Nanobody edits against a lipoprotein

The target was a lipoprotein, possibly a single domain of it. The binding site lay along a strand and took in neighbouring loops and one face of a helix. All structures and binding effects described here were predicted by computation, not measured.

Target sequence: MRVWLGASLMGLLAGCSLPTALAPGKPNVSEITSKTPKDYAQCVLPAWQRETSRTTQTDISNGYRITAPGSLASDEIVEVVKSKNGSLVSLYQGTPWAKSGSLKKVVQDCL

Starting binder, a 113-residue nanobody: DVQLQASGGGSVQAGGSLRLSCVASQNIFSLHTMGWYRQVPGSQRERVALIAGDLTDYAGSVEGRFTISRDNAKNSIYLQMNNLKPEDSAVYYCRALRGKEYWGQGTQVTVSS

Backbone model:
């Protein structure tokens, strides 16, 4: 079994370089849509799954969270929740150098 | 390429009002979210208010005190800020979405006790 130097790399990546991932959950993209949370999530989920097949959807208060797992970076997450006049969409891309432009584009296209 | 020019910042006493304006260089209509963000030094920018067509959204801390509006003929959005608090002191940025995000330079709002 080849022991890569992943332990030393893991040590260097052990969260010291991810202060934005530790921020109190501020999204890097916020949008509003007239779609319901269900209709919005039905647009995003299949498109995110085509790019990242392990993408999952979970229920949250007043809406849904869709999570595309990261391998070396934090997960990319979109939440859609009921708002007074529609739905508030929040995209969290906590690893600045690894942000997916195509996942972000789906979020915007589904609005 | 969209250029955004924010203005209307200044200093006021707590309880006062200000009106911010943001003028876009091109027609930016109903398919693009525009809004206001604010930033205190050392912190990330935070959402204050969004507008898209007839939809609006506000951060909880400003709900009922701030009003976003749009004038399509002037390619402008506005933020009416009433009952200002010292916690509202920040640089306020206008933002527009059209394929990508565009940001204004920002305008300083300072609320003294």
């Amino acid at each position: 079994m080849r022991v890569w130097l992943g332990a030393s790399l893991m040590g260097l990546l052990a969260g010291c370089s991810l202060p934005t991932a530790l921020a109190p959950g501020k999204p890097n993209v916020s949008e509003i849509t007239s779609k319901t949370p269900k209709d919005y999530a039905q647009c995003v989920l299949p498109a995110w799954q085509r790019e990242t097949s392990r993408t999952t959807q979970t229920d949250i208060s007043n809406g849904y969270r869709i999570t595309a797992p990261g391998s070396l970076a934090s997960d990319e997450i979109v939440e859609v929740v009921k708002s007074k006049n529609g739905s508030l969409v929040s995209l969290y891309q906590g690893t600045p150098w690894a942000k997916s432009g195509s996942l972000k584009k789906v979020v915007q296209d589904c609005l | 390429d969209v250029q955004l020019q924010a203005s209307g910042g200044g200093s006021v006493q707590a309880g006062g009002s200000l009106r911010l304006s943001c003028v876009a260089s091109q027609n930016i209509f109903s398919l693009h979210t525009m809004g206001w963000y604010r930033q205190v030094p050392g912190s990330q920018r935070e959402r204050v208010a969004l507008i898209a067509g007839d939809l609006t959204d506000y951060a909880g801390s400003v709900e009922g005190r701030f009003t976003i509006s749009r004038d399509n003929a002037k390619n402008s959005i506005y933020l009416q800020m009433n009952n200002l608090k010292p916690e509202d002191s920040a640089v306020y940025y206008c933002r527009a979405l059209r394929g990508k995000e565009y940001w204004g330079q920002g305008t300083q709002v300072t609320v003294s006790s």

Residues are numbered sequentially along each chain, not by an antibody scheme. On the target, the strand ran from N28 to T33, and the helix carried K104, Q108 and D109. A script chose the edits, and each candidate was built on the running best and compared with it.

1. R95L, in CDR3, scored below the starting design. The arginine had formed a salt bridge with target E31, which leucine cannot do, and the candidate could not be placed reliably on the target. Loss of that charge pairing was the likely cause.

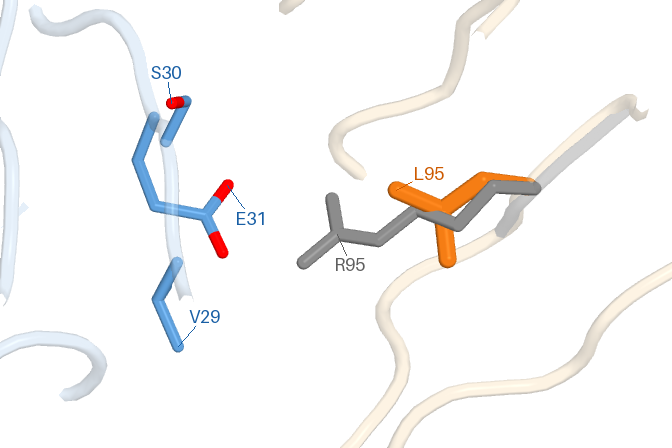
R95L laid onto the earlier pose beside target V29, S30 and E31, with the old side chain gray, the new one orange and target residues blue. Each close-up shows one of several predicted models, with close polar atoms joined by dashes; a bond that most other predictions lack is treated as absent in the text.

2. G99D, in CDR3, improved the modelled interface and was kept. The glycine had only grazed target Q108, and the aspartate found no lasting partner. Elsewhere, binder T33 came to rest against target E31, and binder D57 shifted from target I32 to L88. The benefit was presumably indirect.

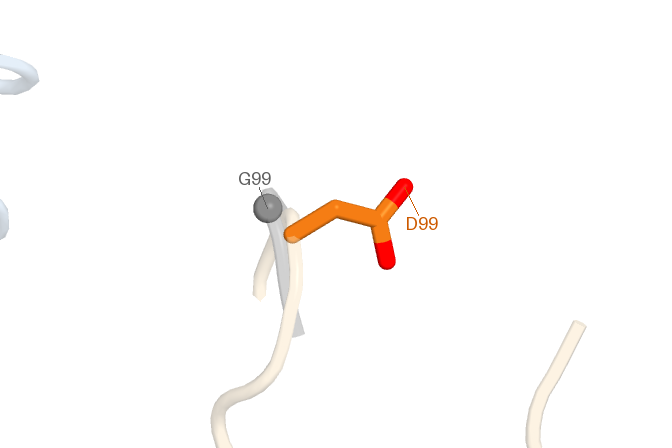
G99D, with no target residue near enough to draw.

3. With H32K, in CDR1, the candidate scored above the running best and replaced it. The histidine had leaned on target L111, whereas the lysine hydrogen-bonded to the backbone of target Q108. Binder D57 also regained target I32. A long, flexible donor seemed well suited to reaching a backbone carbonyl near the end of the helix.

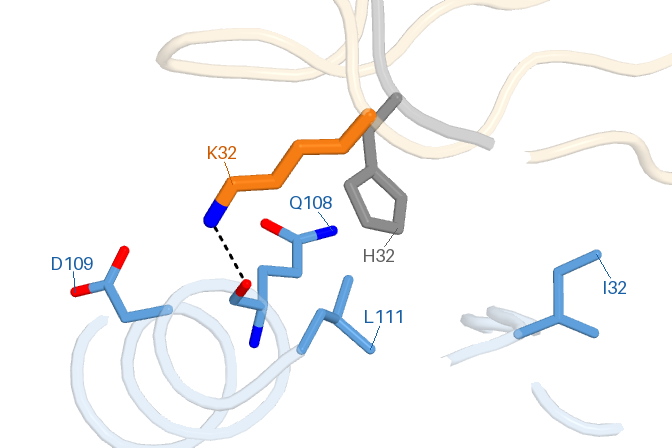
H32K with target I32, Q108, D109 and L111.

4. The modelled interface deteriorated with L55N, in CDR2. Leucine had spread across target I32, T33, S34 and N85, while asparagine held only N85. The smaller, polar side chain probably covered this patch less well.

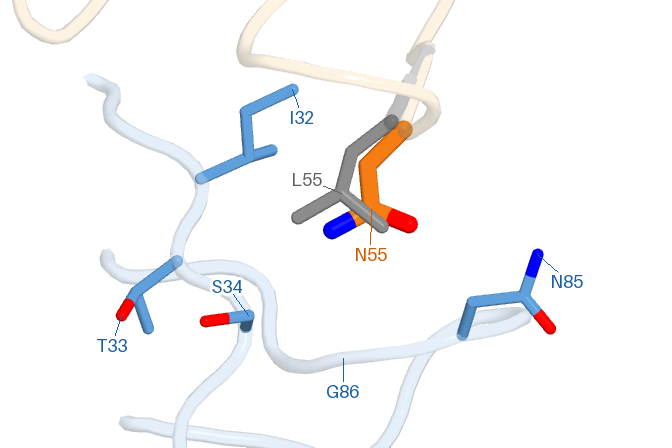
L55N with target I32, T33, S34, N85 and G86.

5. I51E+D57G+R95P+E101M, spanning CDR2 and CDR3, scored far below the running best, and no credible binding arrangement emerged. Binder I51 had skimmed target I32, and D57 had rested on target I32 and L88. Binder R95 had paired with target E31, while E101, though close to that same acid, had salt-bridged target K104 and hydrogen-bonded Q108. Lost charge pairs or a proline-distorted backbone could have explained the drop, but no edit could be singled out.

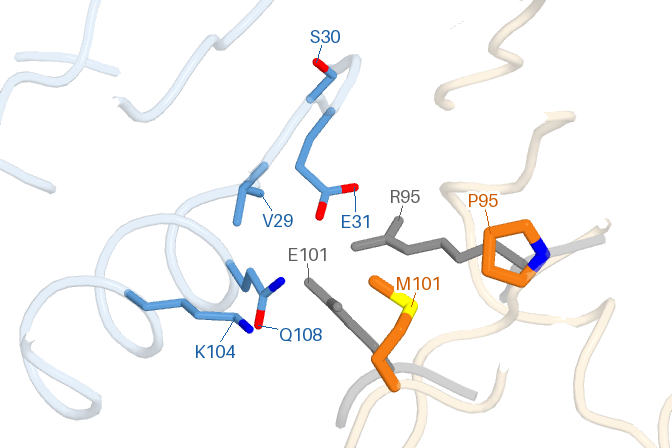
E101M and R95P laid onto the earlier pose, with target V29, S30, E31, K104 and Q108.

6. R95H scored below the running best. Histidine still touched and hydrogen-bonded target E31, but the salt bridge was gone. Binder R47 picked up target S30 and L88, binder D57 bonded to target S83, and binder L55 left target I32. Since histidine is mostly neutral, the result suggested that a hydrogen bond was no substitute for a positive charge here.

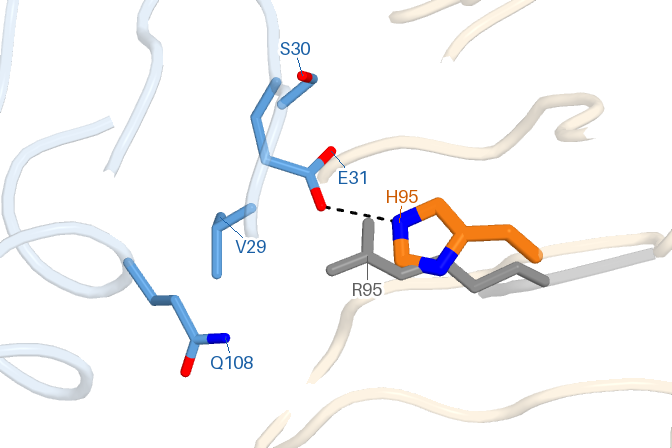
R95H with target V29, S30, E31 and Q108.

7. R95L, this time on top of G99D+H32K, made the modelled interface deteriorate. Leucine settled against target V29 in place of the salt bridge to E31. Binder Y37, R47 and D57 gained contacts, but K32 and L97 lost theirs with target Q108, and binder T33 stopped packing against target E31. Hydrophobic contact apparently did not repay the missing charge.

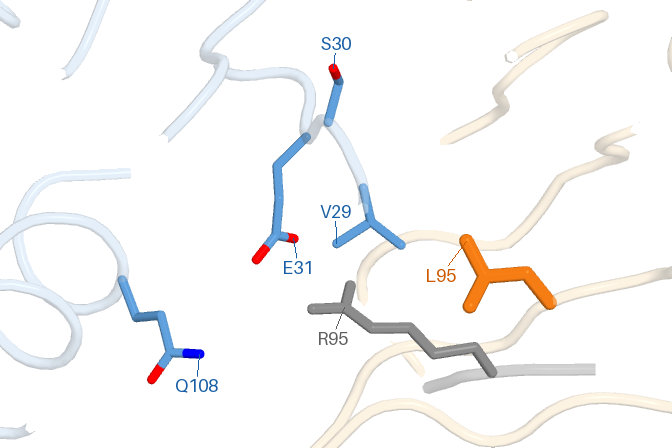
R95L with target V29, S30, E31 and Q108.

8. T33N+L50F+I51M+D57A, in CDR1 and CDR2, scored far below the running best, leaving the binder's placement uncertain. Binder T33 had hydrogen-bonded target E31, and L50 had lain across target S30, E31 and I32, with binder I51 and D57 also next to I32. A bulky phenylalanine might have crowded the strand, although its effect could not be separated from the others.

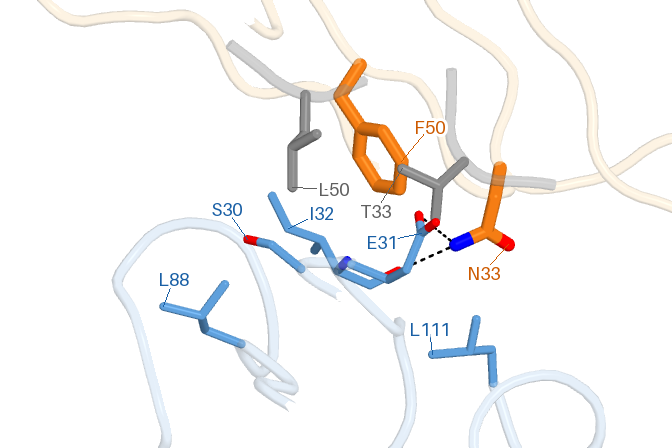
T33N and L50F with target S30, E31, I32, L88 and L111.

9. Under L50Q+A52V+R95L+L97I, in CDR2 and CDR3, the modelled interface deteriorated sharply, and no dependable complex was predicted. Binder L50 and A52 had packed against the target strand, R95 had paired with target E31, and L97 had rested on target Q108. R95L had already been unfavorable alone, but each edit's share of this larger drop was unknown.

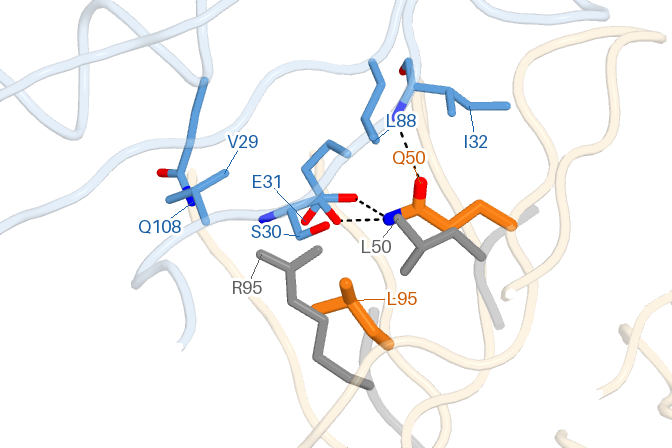
L50Q and R95L with target V29, S30, E31, I32, L88 and Q108.

10. L97I alone, in CDR3, scored far below the running best. Leucine had sat against target Q108, whereas isoleucine only brushed target E31, Q108 and L111. Binder L50 also lost target S30. As the two side chains are isomers, shape was the probable cause: isoleucine branches nearer the backbone and puts less bulk at its tip.

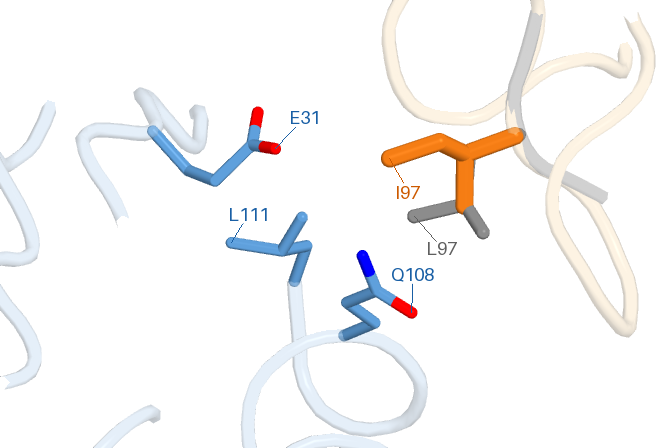
L97I with target E31, Q108 and L111, the old binder laid onto the new pose.

11. K32N, in CDR1, brought a large deterioration in the modelled interface. The lysine's hydrogen bond to the backbone of target Q108 disappeared, and asparagine made no stable contact, probably because it was too short. Binder E101 also lost its bond to Q108, and binder T33 its packing against target E31.

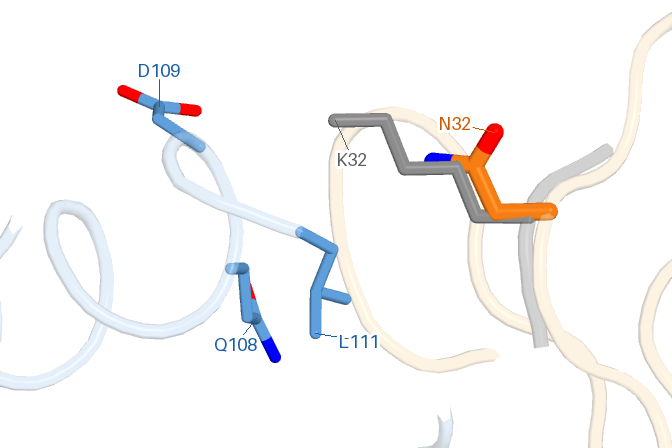
K32N with target Q108, D109 and L111.

12. The candidate carrying L50E, in CDR2, scored far below the running best and had no well-defined position on the target. Leucine had covered target S30, E31 and I32. Glutamate would have put a partly buried negative charge beside E31, likely costing both desolvation and repulsion.

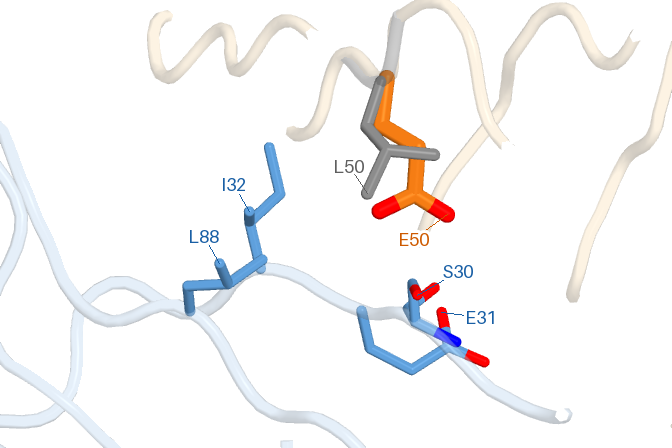
L50E laid onto the earlier pose, with target S30, E31, I32 and L88.

13. The modelled interface deteriorated with D57T, in CDR2. Aspartate had touched target I32 and L88, while threonine kept only I32, and binder T33 no longer packed against target E31. The branched side chain may have fitted less well, though these small contact changes did not establish a cause.

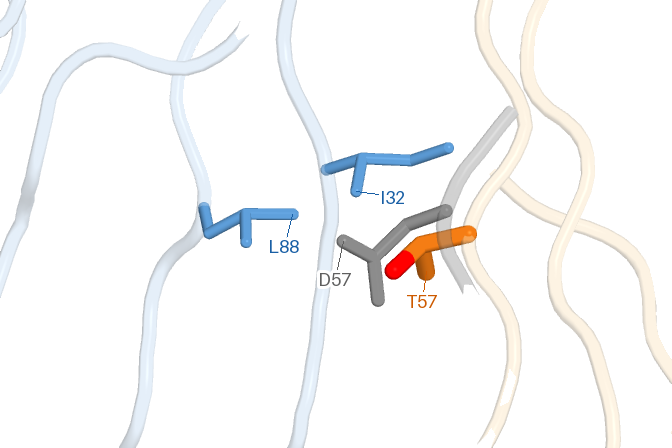
D57T with target I32 and L88.

14. K32P scored far below the running best, with no trustworthy docking. Proline could not donate the hydrogen bond that lysine had made to the backbone of target Q108, and its ring may also have bent CDR1.

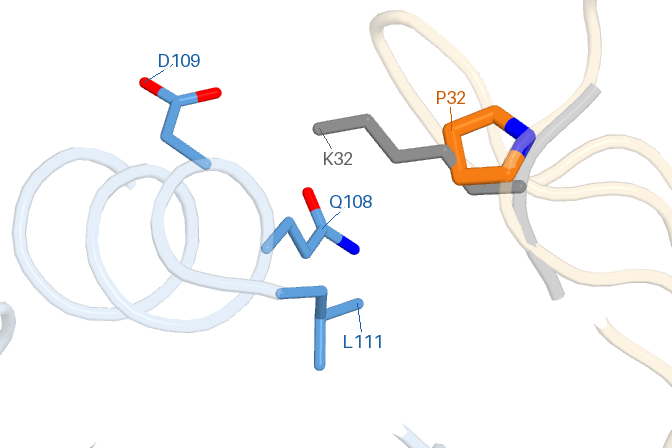
K32P with target Q108, D109 and L111.

15. R95K scored about level with the running best and was not adopted. Lysine preserved the salt bridge to target E31 and added a hydrogen bond to the backbone of target S30. Binder K32 gained a salt bridge with target D109 and binder R47 met target S30 and L88, while binder L55 left target I32. Either positive side chain appeared to serve, and the extra contacts brought no clear advantage.

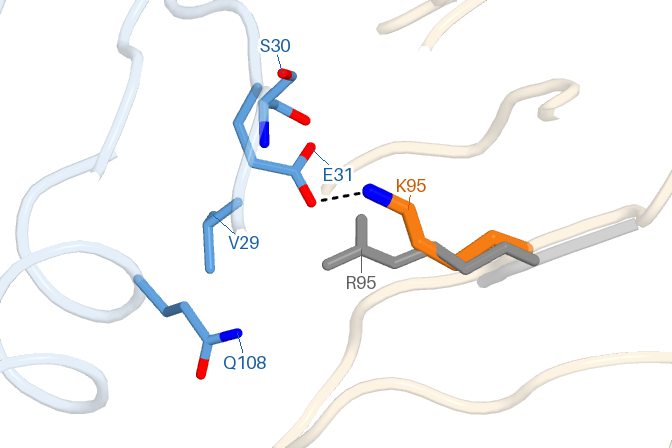
R95K with target V29, S30, E31 and Q108.

16. L31F+T33S+D57N+R95K, across all three CDRs, improved the modelled interface and became the running best. Binder position 31 had no persistent contact before or after. Binder S33 kept the hydrogen bond to target E31 without the packing, N57 kept target I32 but not L88, and K95 again engaged target E31 and the S30 backbone. Binder K32 paired with target D109, Q44 bonded to the backbone of target K26, and R47 touched target S30, while E101 lost its bond to target Q108. R95K alone had been neutral, so the gain presumably needed at least one of the other edits, but none was isolated.

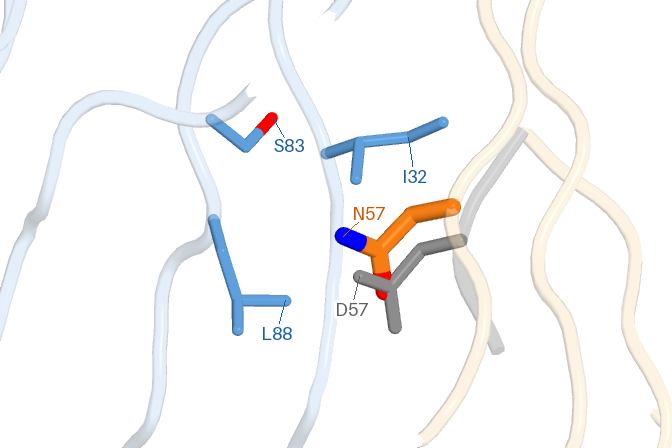
D57N with target I32, S83 and L88.

17. L97V scored far below the new running best. Leucine had pressed against target E31 and Q108, whereas valine scarcely reached them or L111. Binder K32 traded its salt bridge with target D109 for a backbone hydrogen bond, Q44 lost its bond to target K26, and L50 left target S30, though E101 gained contacts with target K104 and Q108. As with isoleucine, branching near the backbone seemed a poor fit.

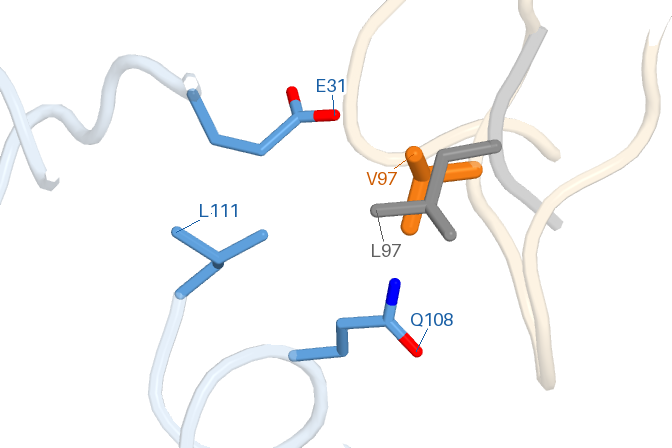
L97V with target E31, Q108 and L111.

18. With L50D+I51V+N57P+E101Q, in CDR2 and CDR3, the modelled interface deteriorated greatly, and the binding mode was unresolved. Binder L50 had covered the target strand, N57 and, marginally, I51 had touched target I32, and E101 had salt-bridged target K104. An acid at position 50 recalled L50E, but the proline and the lost charge pair could also have contributed.

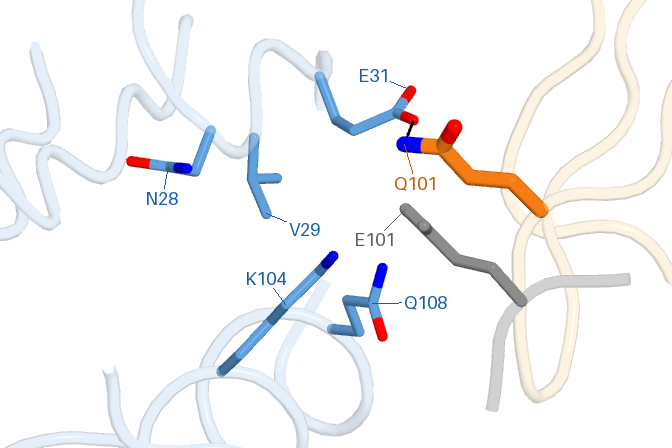
E101Q with target N28, V29, E31, K104 and Q108.

The best design overall was candidate 16, which carried L31F+H32K+T33S+D57N+R95K+G99D. It scored far above the starting design, and its interface was predicted with confidence.

Final sequence: DVQLQASGGGSVQAGGSLRLSCVASQNIFSFKSMGWYRQVPGSQRERVALIAGDLTNYAGSVEGRFTISRDNAKNSIYLQMNNLKPEDSAVYYCKALRDKEYWGQGTQVTVSS

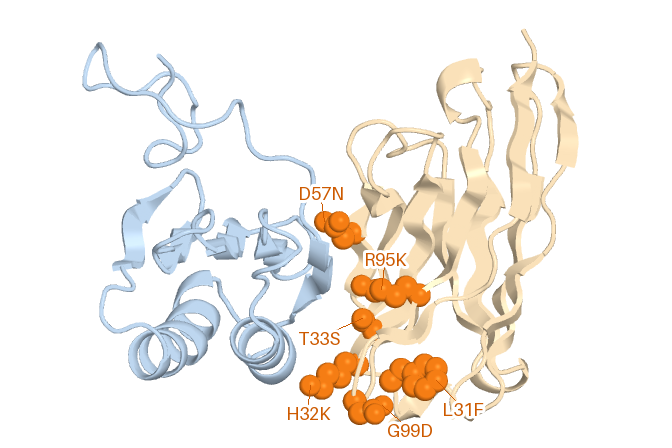
The whole final complex, with the target pale blue, the binder pale orange and side chains that differ from the start as orange spheres.

The predictions favored a binder that engaged both the target strand and the end of the helix. Target E31 was best met by lysine or arginine at binder position 95, with a small hydroxyl side chain at 33 alongside. At the helix, the preferred residues were lysine at binder position 32, reaching target Q108 and D109, and leucine at 97, filling the space beside Q108. Along the strand, binder leucines at 50 and 55 supplied nonpolar packing, with A52 and an aspartate or asparagine at 57 against target I32. The best design also retained salt bridges from binder E46, E63 and E101 to target K26, K84 and K104, respectively, though none was tested alone. Aspartate at binder position 99 helped without a steady contact.

The predictions disfavored neutral residues at binder position 95, isoleucine or valine at 97, an acid at 50, asparagine or proline at 32, asparagine at 55 and threonine at 57. Charge, reach and shape at these positions appeared to matter more than contacts gained elsewhere.